# Shaping a minibinder against a scallop angiopoietin-related protein

A tryptophan on a short strand near the start of the chain is the most distinctive residue of this site on angiopoietin-related protein 7-like, from the Pectinidae. Loops and a helical surface bearing leucines and charged side chains make up the rest. The binder was a 94-residue minibinder built mainly from strands.

Target sequence, possibly a single domain of the protein: MDGGWTVSVCDMDGGWTIIQQRLAGFTEFDQTWMNYKLGFGKPYEADFWLGNENIWRLTNAAGIQKPYTLRVELTSAEGETRFAEYGYFRIEDEYNGYRLVIGNYSGNAGDAMQTQNGTKFSTGNYDHAMIMNSNCALDRSGGWWFTDCNHANLNGAYKPGSGHNGIFWDTWKEAIDSIKEVRMMIRRGD

Starting binder sequence: MRYLKIHLVIPNEDGSYSVTINVYDDDGDNWTALIDLRKEDGKLVVIKEESASVSLEASVEDGSLVLRVEKDGEVVEYRLSLEELNKLIEELFR

All structures here were computed, and every verdict rests on a predicted interface score, with no affinity measured. Each variant was made from the current lead, initially the starting design, and compared with it. Changes always refer to the binder.

## The third and first strands

L34H, in the third strand, made the design far inferior by the score. The leucine had rested against target L38 and E53, whereas the histidine variant could not be placed reliably. A polar ring was probably a poor substitute for an aliphatic side chain beside a target leucine.

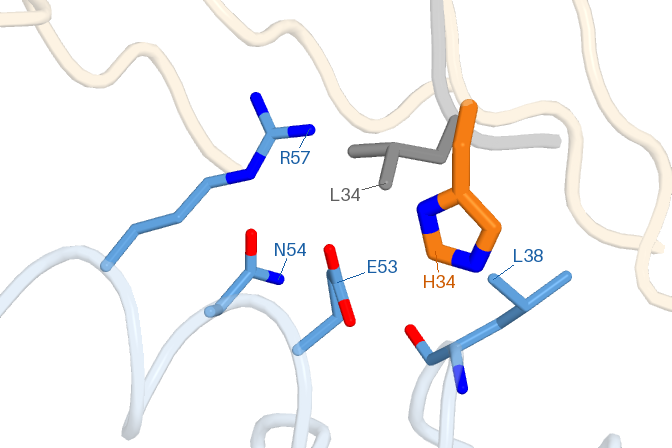
L34H overlaid on the earlier pose near target L38, E53, N54 and R57, with the old side chain gray, the new one orange and target residues blue. In every panel, a dashed line is a polar contact in that particular model; a bond that most other predictions lack is treated as absent in the text.

With K5E and P11R together in the first strand, computed binding went down sharply. Binder K5 had formed a salt bridge with target E45, while P11 had made no consistent contact. The new complex was too uncertain to interpret. Setting one carboxylate opposite another could explain the loss, although removing the proline may also have mattered.

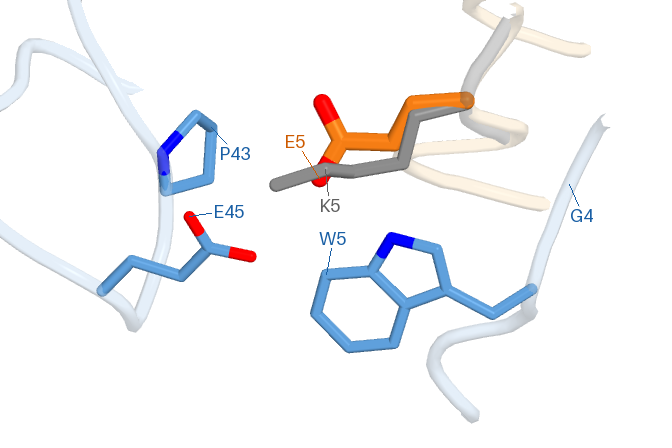
K5E overlaid on the earlier pose, with target G4, W5, P43 and E45.

K5Y alone was inferior by the score. Tyrosine has no positive charge with which to replace the salt bridge to target E45. That was a plausible cause, but the prediction offered no dependable arrangement in which to check it.

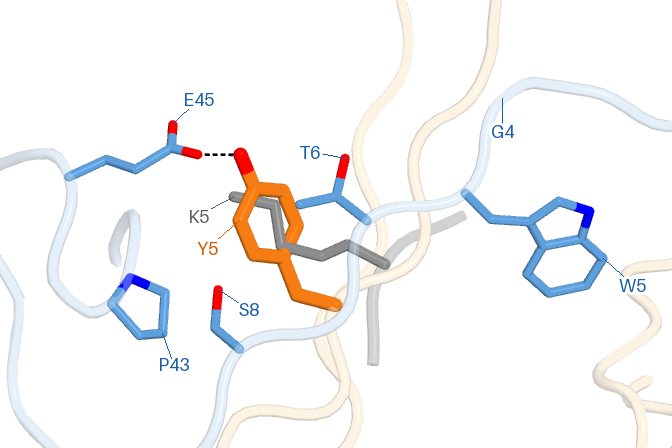
K5Y with target T6, S8, P43 and E45.

## The first loop and its neighboring strands

E13A, in the loop after the first strand, left computed binding essentially unchanged. The glutamate had only grazed target A61, and the alanine lay against target A62. Binder I6 also met target V7, and binder Y24 met target K42. The acidic side chain appeared dispensable, but its removal brought no advantage and was not carried forward.

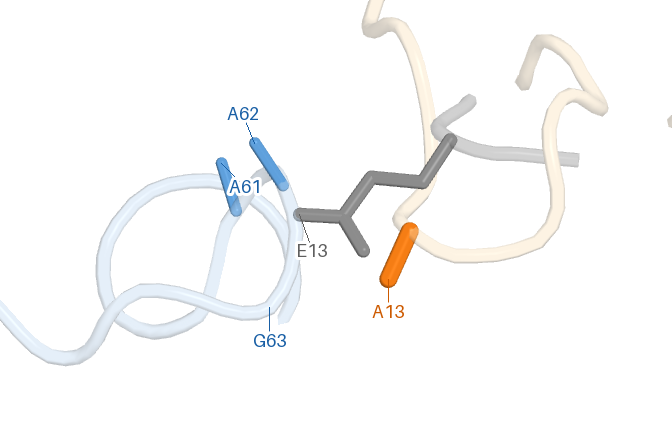
E13A with target A61, A62 and G63.

Computed binding went down when K5M was combined with L34V. Methionine kept a long side chain but lacked the charge that had paired with target E45. Valine shortened the side chain that had reached target L38 and E53. With no trustworthy pose and both changes present, the loss could not be assigned to either.

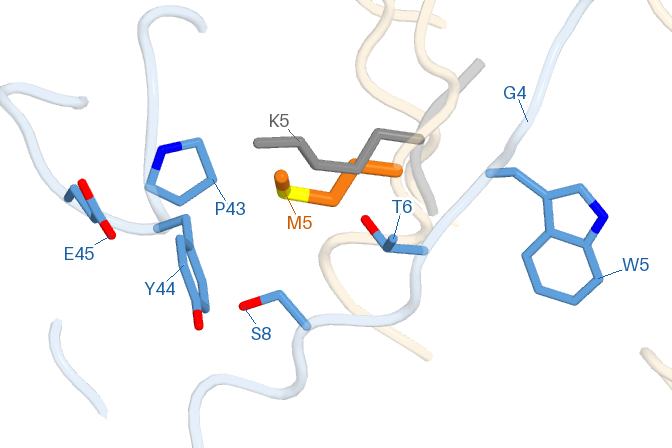
K5M with target T6, S8, P43 and E45.

The variant carrying K5F and S18E was inferior by the score. Phenylalanine leaned on target T6 and P43, giving up the salt bridge to target E45. In the second strand, glutamate replaced the serine's hydrogen bond to target R57 with a salt bridge.

Other contacts shifted too. Binder R2 formed a backbone hydrogen bond with target G3, binder I6 reached target V7, binder L8 exchanged target L50 for L58, and binder I10 lost target N54. The new interactions apparently did not repay what was lost.

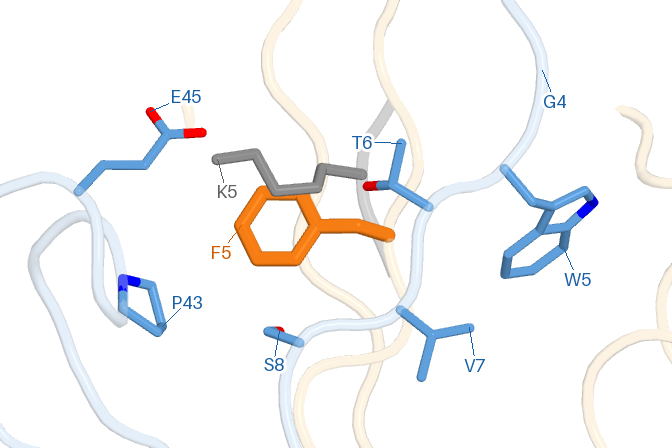
K5F with target T6, V7, P43 and E45.

K5R sent computed binding far down. Arginine retained the positive charge that had paired with target E45, yet the binder no longer had a well-defined position. The contacts did not explain this result, which suggested that charge alone was insufficient in the starting design.

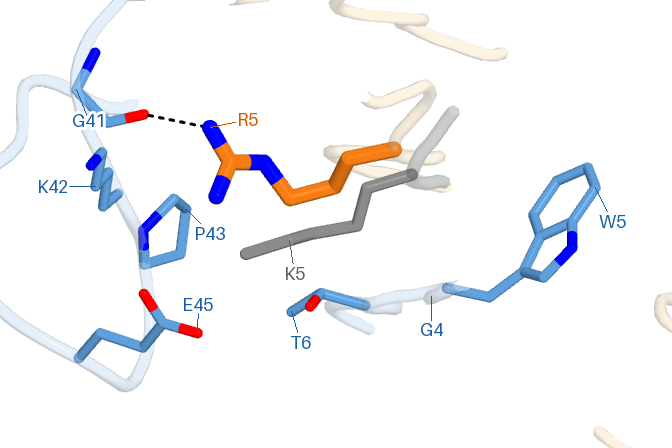
K5R with target K42, P43 and E45.

## The edges of the sheet

E50Y, in the fourth strand, proved far inferior by the score. The glutamate had formed a salt bridge with target K37, despite lying near the like charge of target E94. The tyrosine variant yielded no credible placement. Losing the attraction, or adding a bulky ring, presumably outweighed any relief from repulsion.

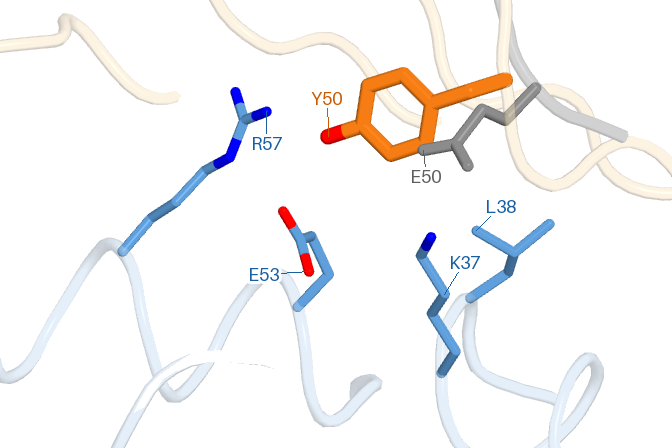
E50Y overlaid on the earlier pose, with target K37, L38, E53 and R57.

L4D together with E50D brought computed binding down. Binder L4, in the first strand, had made a backbone hydrogen bond with target G4, and binder E50 had paired with target K37. The variant's pose was unresolved. Aspartate is a poor strand former and has less reach than glutamate, so either change could have contributed. The starting design remained the current lead.

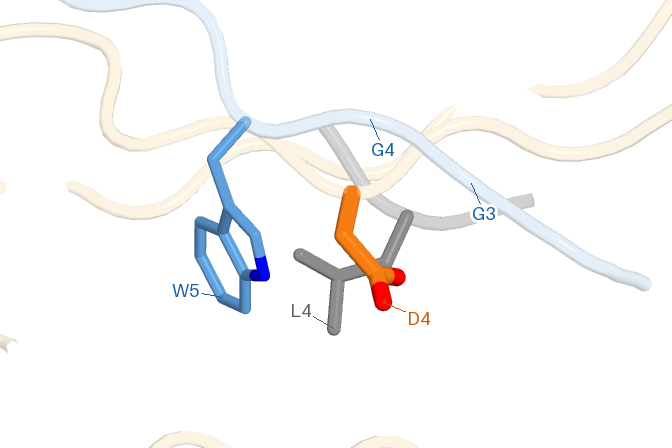
L4D with target G3, G4 and W5.

## Around target N54 and W5

T20S, in the second strand, was superior by the score and became the current lead. Threonine had hydrogen-bonded to target N54, which the serine only brushed in this model, while binder Y24 gained contact with target K42. The weaker local contact did not account for the gain. Removing a methyl group may have let the sheet settle more comfortably.

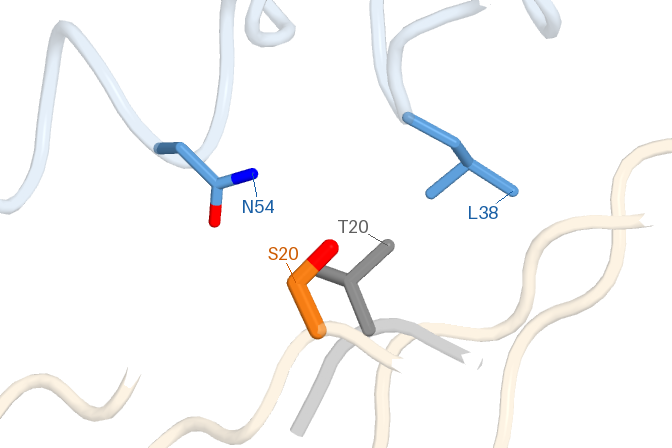
T20S with target L38 and N54.

Combining L8V with L92Y produced a variant inferior by the score. In the first strand, L8 had touched target C10, L50 and N54, but the shorter valine reached only L50. In the binder's helix, position 92 switched from target V9 to M12. Reduced packing at position 8 was a reasonable explanation, though neither change was tested alone.

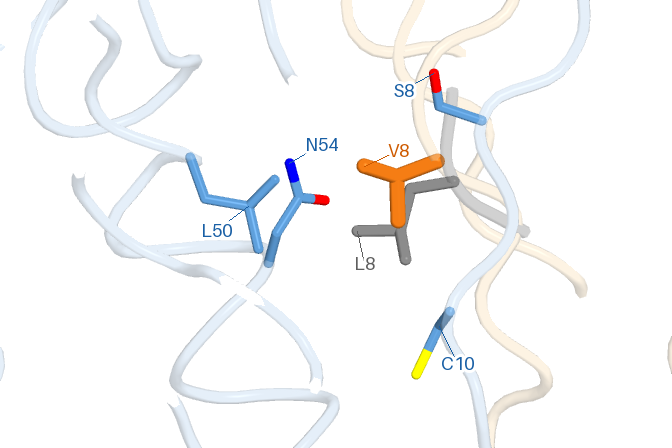
L8V with target S8, C10, L50 and N54.

Computed binding went up with L80V, in the seventh strand, and this variant took over as the current lead, retaining T20S. Both leucine and valine lay against target W5, and binder N30 gained a hydrogen bond to the backbone of target G41. Valine favors strands and may have fitted the indole ring better, although its unchanged partner left the reason open.

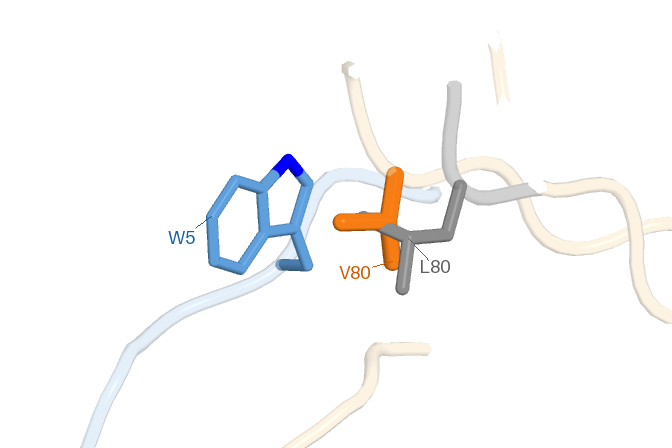
L80V with target W5.

I10Y, in the first strand, was inferior by the score, and by a wide margin. Isoleucine had nestled against target N54, R57 and L58. Tyrosine kept N54 and R57 but lost L58, the nonpolar member of the group. This patch seemed to suit a compact aliphatic side chain better than a long ring with a polar tip.

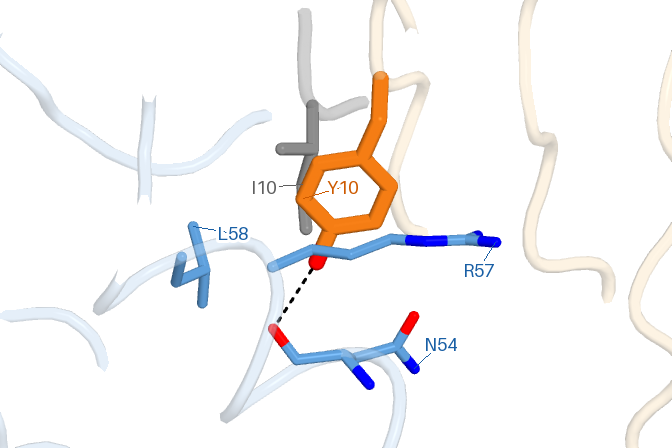
I10Y with target N54, R57 and L58.

## The target's P43 loop and the binder's helix

When H7F and L34M were introduced together, computed binding went up, and both joined the current lead. Histidine in the first strand had touched target P43, and phenylalanine extended that contact to target L50. Methionine preserved the third strand's contacts with target L38 and E53.

Elsewhere, binder K5 gained a hydrogen bond to the backbone of target P43, binder A52 met target N35, and binder E84 hydrogen-bonded to target W5. The bond from binder N30 to target G41 disappeared. Better nonpolar coverage was a plausible benefit, but the credit belonged to the pair.

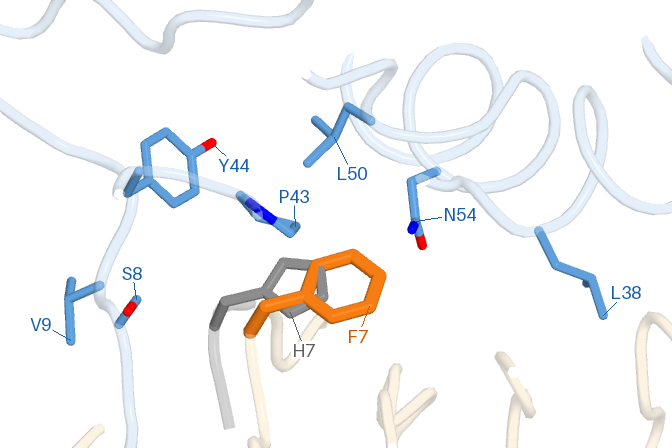
H7F with target V9, P43, Y44 and L50.

K5R, made this time on the current lead, left computed binding about level. Arginine kept the lysine's packing and salt bridge with target E45 and its hydrogen bond to the backbone of target P43, but lost the bond to target S8. Binder N22 met target P43, and binder N30 regained its bond to target G41. The contrast with the earlier K5R variant suggested that tolerance depended on the surrounding interface. Lysine was retained.

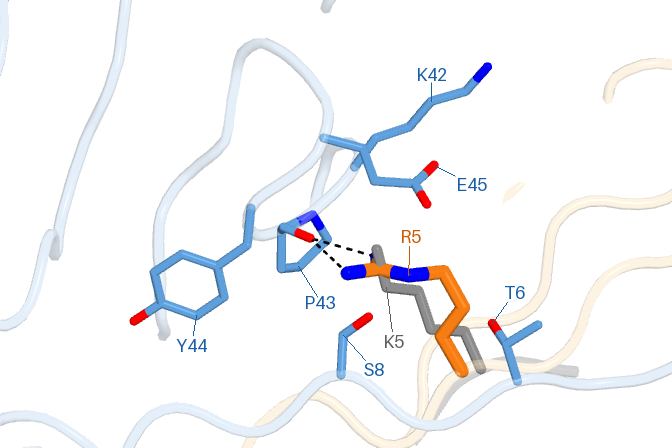
K5R with target S8, P43 and E45.

E84D, in the binder's helix, was neither superior nor inferior by the score to any clear degree. The shorter aspartate still lay against target W5 but no longer hydrogen-bonded to it, so that bond seemed to contribute little. The current lead kept its glutamate.

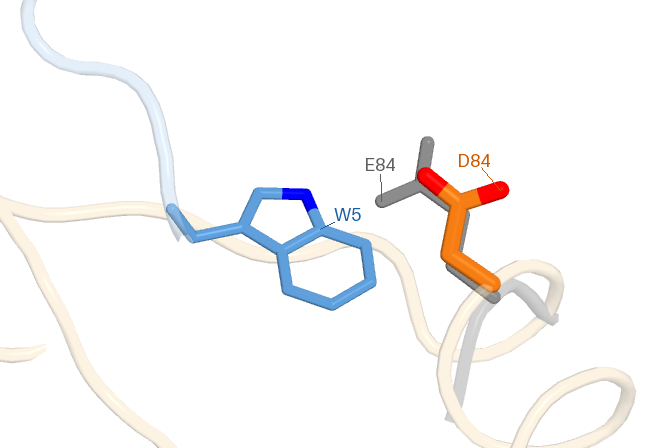
E84D with target W5.

## The assembled interface

The best design carried H7F, T20S, L34M and L80V. It was far superior to the start by the score, and its interface was predicted with confidence.

Final binder sequence: MRYLKIFLVIPNEDGSYSVSINVYDDDGDNWTAMIDLRKEDGKLVVIKEESASVSLEASVEDGSLVLRVEKDGEVVEYRVSLEELNKLIEELFR

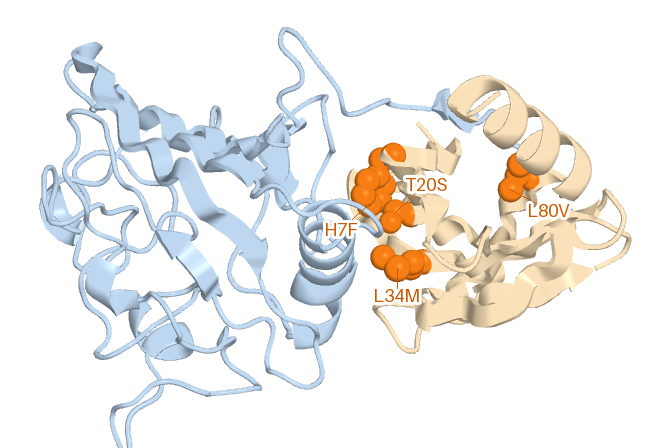
The final complex, with the target pale blue, the binder pale orange and side chains that differ from the start as orange spheres.

## What the target wants from a binder

The predictions favored a first strand that paired with the target's own, through backbone hydrogen bonds from binder L4 and I6 to target T6 and S8. Those nonpolar side chains, with binder V80, E84 and L88, surrounded target W5. Valine was preferred to leucine at position 80, while either acid served at position 84.

Across the middle, the models favored hydrophobic side chains of suitable reach: binder F7 against target P43 and L50, L8 against C10, L50 and N54, I10 against N54, R57 and L58, and M34 against L38 and E53. The evidence for F7 and M34 was joint. A small hydroxyl-bearing residue suited binder position 20, where serine hydrogen-bonded to target N54 in the final model.

Around this center, the favored design matched charges, pairing binder K5 with target E45, binder E50 with target K37, and binder D36 with target R57, which also bonded to binder S18. Lysine was the safest choice at position 5, with arginine tolerated only in the improved background.

The predictions argued against histidine at binder position 34 and tyrosine at positions 5, 10 and 50. Less firmly, because these came in paired changes, they discouraged other uncharged or acidic residues at position 5 and shorter side chains at positions 8, 34 and 50.